A methionine flanked by two more methionines and a phenylalanine forms the most distinctive feature of this site, a greasy helical patch on a Rap1a immunity protein domain-containing protein from Novosphingobium. The binder is a 94-residue minibinder. All structures and binding outcomes here are computed predictions, with no measurement behind them.

Target sequence: MNRSILGLALLVTATPALAGPGDMSVATFLSKVDGLKTKGMMAMFSGDIKVLKAEGMAAGQAYKQRLAAERAQGRPSSCPPKGSTINSNQLIAHLNTYAPAARPATSMKTAFADYFIKTWPCR

Starting binder: SDRALQKKVFREFLLIEFIFHLLADDDDDDDEEIEELIEEIAAEMREVMRRIIARNHHHGHHHHHHGHFELTEEEKAELRALMRRARELIRRLQ

That methionine is the target's Met44. The binder's first two helices cover it along with Met41, Met42 and Phe45. The loop between those helices runs beside target residues 84 to 88, making backbone hydrogen bonds, while acidic binder side chains pair with the target's Lys53 and Lys64. Mutations always refer to the binder, and the starting design serves as the current lead.

## Variant 1: positions 9 and 15

Val9 to Ile and Leu15 to Glu, both in the first helix, leave predicted binding about the same. Ile9 rests on the target's Met41 just as valine does. Glu15 keeps leucine's contact with Asn87 and adds hydrogen bonds to Ser88 and Asn89. These bring no net benefit, possibly because a carboxylate is costly to take out of water. The lead is unchanged.

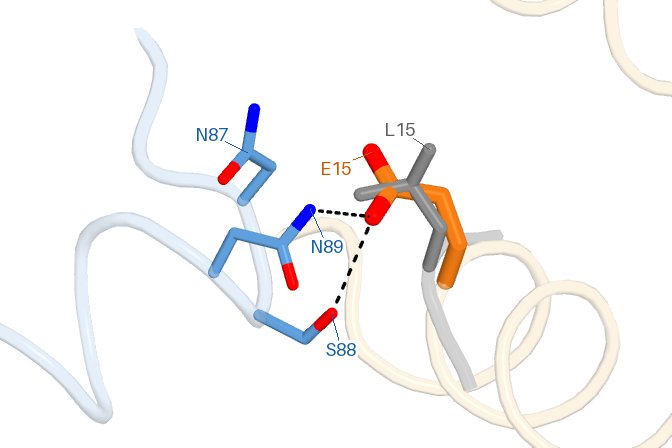
Leu15 to Glu beside target Asn87, Ser88 and Asn89, with the old side chain gray, the new one orange and target residues blue. Here and below, any dashes link polar atoms that lie close in one sampled model; some don't hold up in repeat predictions, and the text doesn't count them.

## Variant 2: positions 13 and 21

Phe13 to Trp with His21 to Asn gives a predicted loss. In the first helix, Trp13 keeps the target's Met44 and Ile49 and also reaches Ala43, while Asn21 in the loop still touches Thr85. Binder Arg46 loses its hydrogen bond to the Met44 backbone. The larger ring may crowd this patch, though either mutation could be responsible.

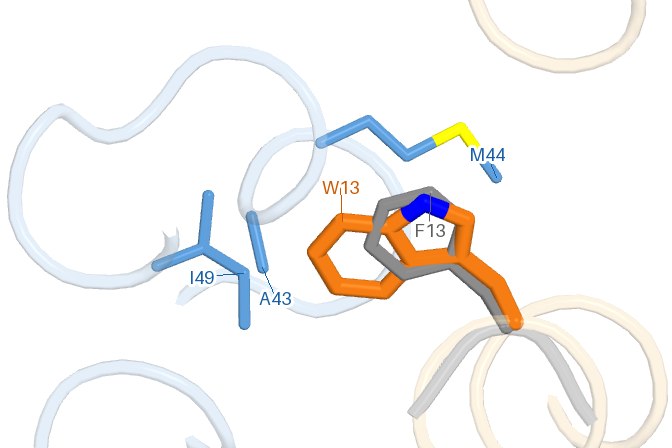
Phe13 to Trp with target Ala43, Met44 and Ile49.

## Variant 3: positions 46 and 50

With Arg46 to Tyr and Arg50 to Gln in the second helix, predicted affinity decreases. Both replacements still lie against the target's Phe45, and Tyr46 even keeps the hydrogen bond to the Met44 backbone. Farther away, binder Phe10 slips off Lys37 and Gly40 while the loop gains some contacts. The local contacts offer no clear explanation.

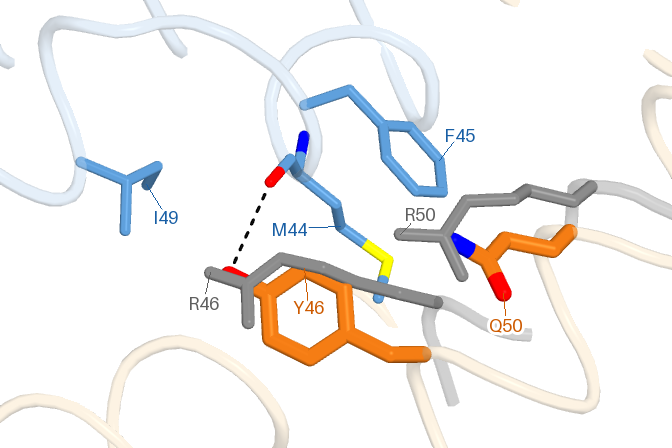
Arg46 to Tyr and Arg50 to Gln near target Met44, Phe45 and Ile49.

## Variant 4: positions 15 and 18

Leu15 to Asn and Phe18 to Leu together are predicted to bind better. Asn15 trades packing against the target's Asn87 for a hydrogen bond to Ser88. At the start of the loop, Leu18 keeps Leu52 and Lys53 but gives up phenylalanine's contacts with Ile49 and Ser88, including a backbone hydrogen bond. A neutral amide may suit this polar edge, or the smaller leucine may fit more easily. Both are carried forward as the current lead.

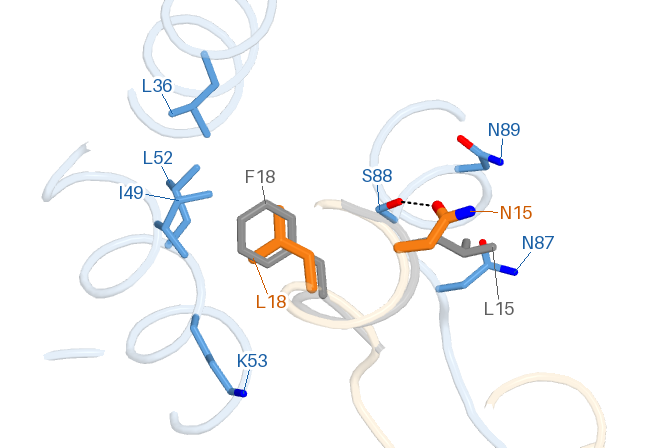
Phe18 to Leu and Leu15 to Asn near target Ile49, Leu52, Lys53, Asn87 and Ser88.

## Variant 5: positions 13 and 53

A large predicted loss follows from Phe13 to Glu combined with Ile53 to Val. Glu13 still touches the target's Met44 but no longer reaches Ile49, and it puts a charge against a nonpolar surface. In the second helix, the shorter Val53 only grazes Met42 and Phe45, where isoleucine packs against both. Hydrophobic cover thins on both sides of the patch, which plausibly explains the size of the drop.

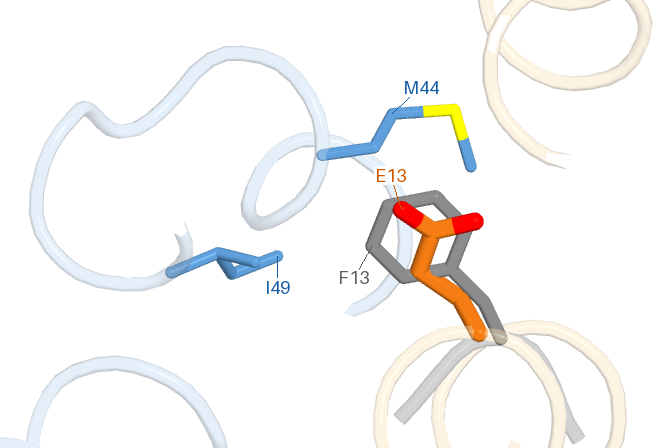
Phe13 to Glu beside target Met44 and Ile49.

## Variant 6: positions 6 and 19

Predicted binding is weaker with Gln6 to Val and Ile19 to Gln. Val6 in the first helix retains the target's Met41, and Gln19 in the loop retains Asn87. However, binder Phe10 leaves Leu36, Lys37 and Gly40 and picks up Met44. That suggests the first helix has shifted, with an aromatic anchor less well seated.

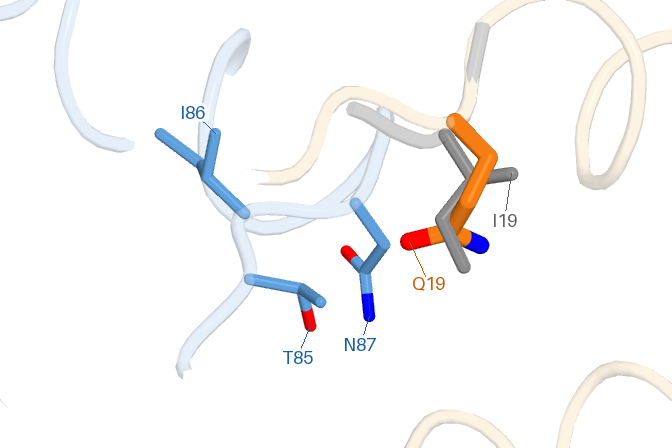
Ile19 to Gln alongside target Thr85, Ile86 and Asn87.

## Variant 7: positions 14 and 24

Leu14 to Ala plus Ala24 to Lys is predicted to be damaging. Leu14, in the first helix, lightly touches the target's Leu36, Ile49 and Ser88, and alanine keeps only the last. Lys24 brings a positive charge from the loop close to the target's Lys64. Binder Phe10 again loses Leu36, Lys37 and Gly40. Lost hydrophobic support and charge repulsion are both plausible causes.

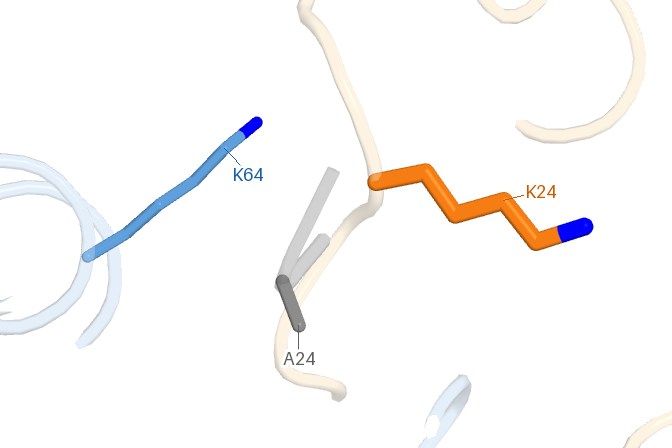
Ala24 to Lys near target Lys64, with the old binder laid onto the new pose.

## Variant 8: positions 17 and 20

Glu17 to Asn and Phe20 to Ile are predicted to be tolerated, with little net change. At the end of the first helix, Asn17 stays on the target's Ile49 but gives up the salt bridge to Lys53. In the loop, Ile20 loses Lys53, Met57 and Leu91 while keeping Gly56, Ile86, Phe112 and the backbone hydrogen bond to Ile86. That remaining contact may suffice, or the mutations may offset each other. Neither is kept here.

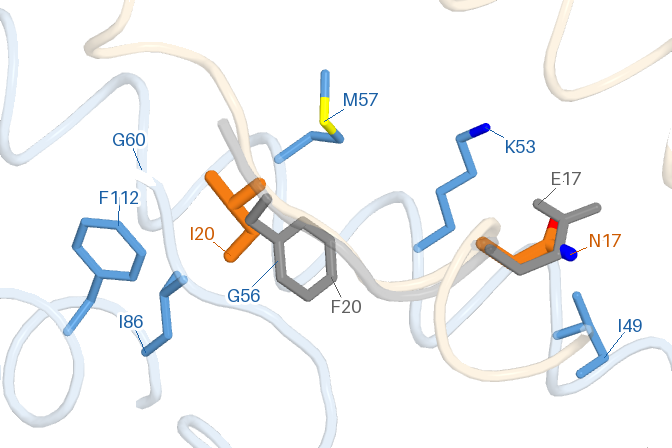
Phe20 to Ile and Glu17 to Asn among target Ile49, Lys53, Gly56, Met57, Ile86 and Phe112.

## Variant 9: positions 21 and 50

Predicted affinity holds steady for His21 to Phe with Arg50 to Lys. Phe21 lies on the target's Thr85 as histidine does, and Lys50 takes over arginine's contact with Phe45. Swapping ring for ring, and one long basic side chain for another, seems to preserve what these surfaces need. The current lead stays.

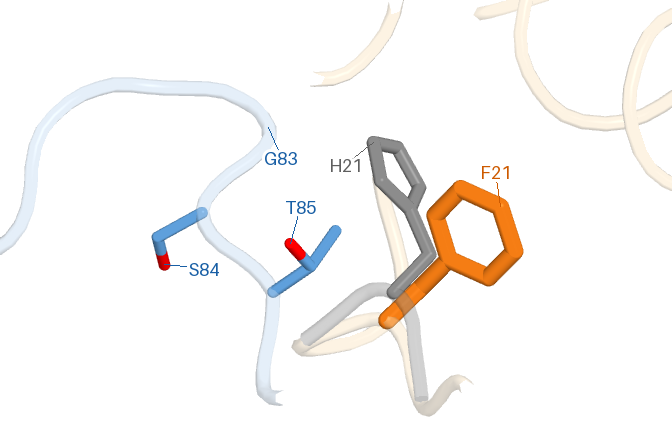
His21 to Phe beside target Gly83, Ser84 and Thr85.

## Variant 10: positions 14 and 25

The variant with Leu14 to Tyr and Asp25 to Tyr is predicted to bind worse. Tyr14 settles against the target's Ser88 and loses the light contacts with Leu36 and Ile49. In the loop, Tyr25 leaves the vicinity of Lys64, packs against Arg71, and hydrogen bonds to both Arg71 and the Pro80 backbone. Those new peripheral contacts may not make up for a poorer fit at position 14.

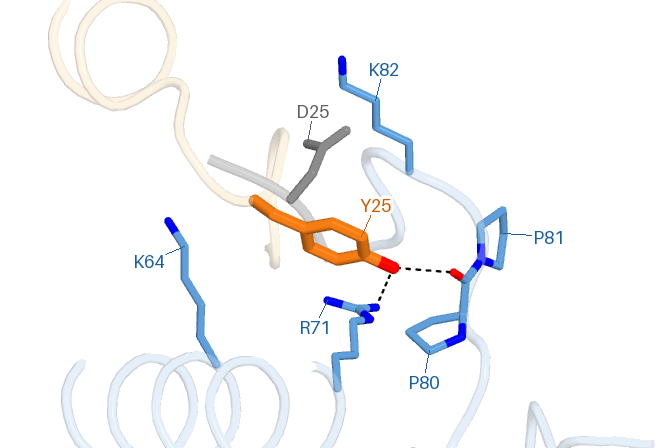
Asp25 to Tyr with target Lys64, Arg71 and Pro80.

## Variant 11: positions 13 and 19

Phe13 to Leu and Ile19 to Val produce a predicted loss. Leu13 touches the target's Met44 but falls short of Ile49, and Val19 only brushes Ile86 and Asn87. Both replacements are hydrophobic, so the likely problem is reach, with smaller side chains leaving looser packing.

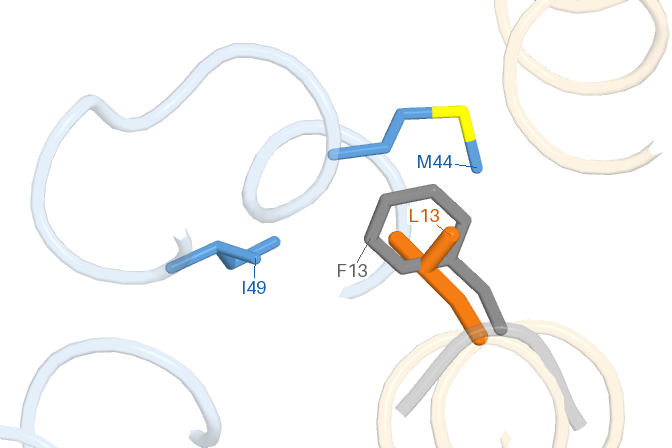
Phe13 to Leu with target Met44 and Ile49.

## Variant 12: positions 9 and 14

Val9 to Met and Leu14 to Met make no appreciable difference to predicted binding. Met9 keeps the target's Met41 and adds Met44, while Met14 replaces several glancing contacts with firmer packing on Leu36. Flexible, nonpolar methionine appears to fit both places, but the lead does not change.

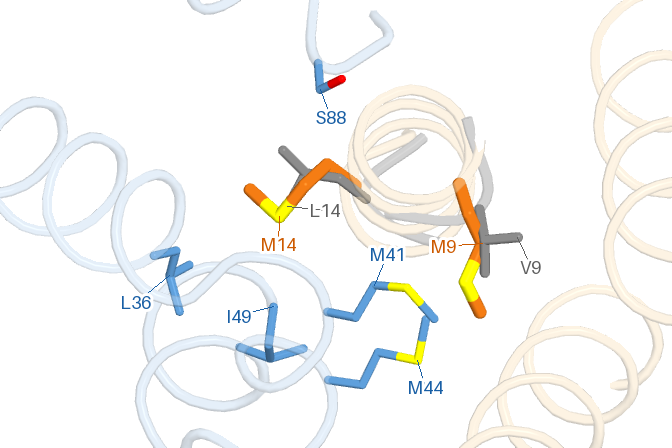
Leu14 to Met and Val9 to Met near target Leu36, Met41, Met44, Ile49 and Ser88.

## Variant 13: positions 13 and 23

With Phe13 to Tyr and Leu23 to Val, predicted affinity is essentially level, and neither is kept. Tyr13 spans the target's Met44 and Ile49 like phenylalanine, and Val23 in the loop grazes Lys64 like leucine. Binder Arg46 loses its hydrogen bond to the Met44 backbone here too, so that loss alone is an unlikely explanation for variant 2.

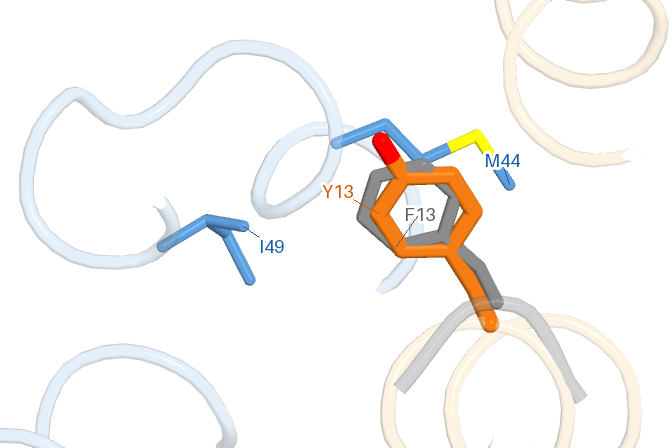
Phe13 to Tyr against target Met44 and Ile49.

## Variant 14: positions 25 and 26

The loop mutations Asp25 to Gln and Asp26 to Glu are predicted to be neutral. Both aspartates sit at the edge of contact with the target's Lys64. Gln25 packs against it more closely, while Glu26 has no consistent partner. This rim seems to contribute little, and the current lead stands.

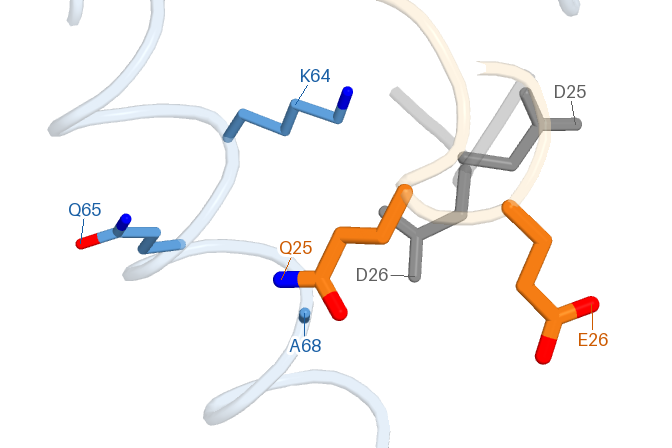
Asp25 to Gln and Asp26 to Glu near target Lys64, Gln65 and Ala68, with the old binder laid onto the new pose.

## Variant 15: positions 17 and 23

Glu17 to Asn paired with Leu23 to Phe gives a predicted gain. Asn17 again keeps the target's Ile49 without the Lys53 salt bridge. Phe23 lightly touches Lys82, Gly83 and Ser84 as well as Lys64. Binder Leu18 also gains contact with Ser88, though that happens in several variants that do not improve. The ring may help cover the target's loop, but neither mutation is tested alone. Both join the current lead.

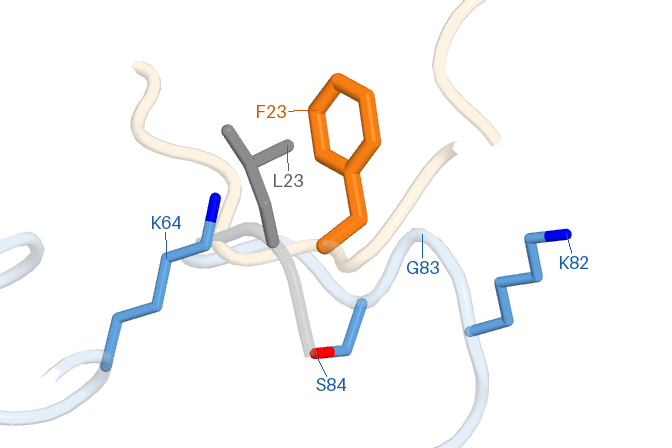
Leu23 to Phe near target Lys64, Lys82, Gly83 and Ser84.

## Variant 16: positions 11 and 14

For Arg11 to Ser with Leu14 to Glu, both in the first helix, predicted binding is weaker. Ser11 loses arginine's hydrogen bond to the target's Asn89. Glu14 forms a salt bridge with Lys37 but abandons the light contacts with Leu36, Ile49, Ser88 and Ile92. The new charge pair apparently fails to repay what the two positions give up.

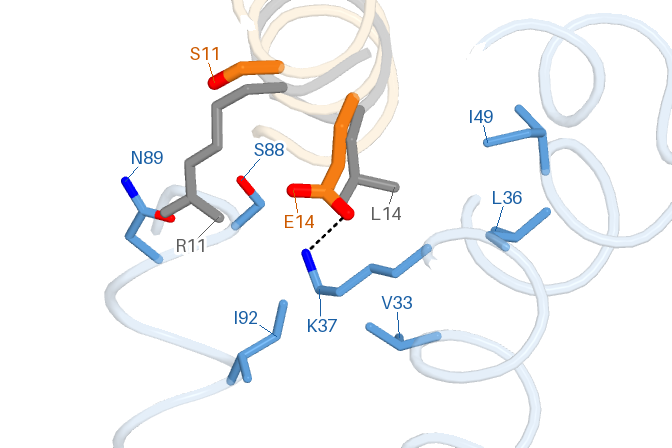
Leu14 to Glu and Arg11 to Ser near target Leu36, Lys37, Ile49, Asn89 and Ile92.

## What the target wants

The best design is variant 15, carrying Leu15 to Asn, Glu17 to Asn, Phe18 to Leu and Leu23 to Phe. It is predicted to bind far better than the start, and its interface is modelled with confidence.

Final binder: SDRALQKKVFREFLNINLIFHLFADDDDDDDEEIEELIEEIAAEMREVMRRIIARNHHHGHHHHHHGHFELTEEEKAELRALMRRARELIRRLQ

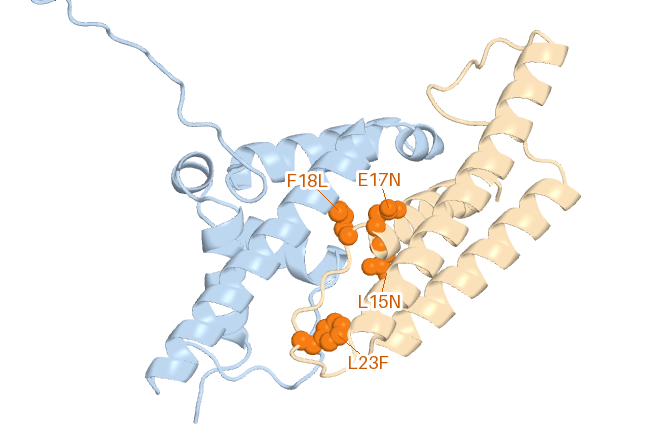
The final complex, with the target pale blue, the binder pale orange and side chains that differ from the start as orange spheres.

Since mutations come in pairs, preferences at single positions are inferences. The predictions favor full hydrophobic coverage of the target's methionine patch, with binder Val9, Met45, Met49, Ile53 and Phe69 around it and Phe10 seated against Leu36 and Lys37. Position 13 does best with Phe or Tyr spanning Met44 and Ile49, and position 14 with Leu or Met. Arg46 and a long basic residue at 50 suit Phe45.

Along the loop, the favored design has binder Leu18, Phe20 and Leu22 making backbone hydrogen bonds to target Ser88, Ile86 and Ser84, with Ile19 on Asn87 and Phe23 at the rim. Binder Arg11 and Asn15 supply polar partners for Asn89 and Ser88. Position 17 can be neutral, with binder Glu35 and Glu39 pairing with Lys53.

The predictions argue against charge at 13 or 14, oversized rings there, and shorter side chains at 13, 14, 19 or 53. Extra hydrogen bonds or salt bridges are no guarantee of a predicted gain, especially when they come at the expense of nonpolar packing.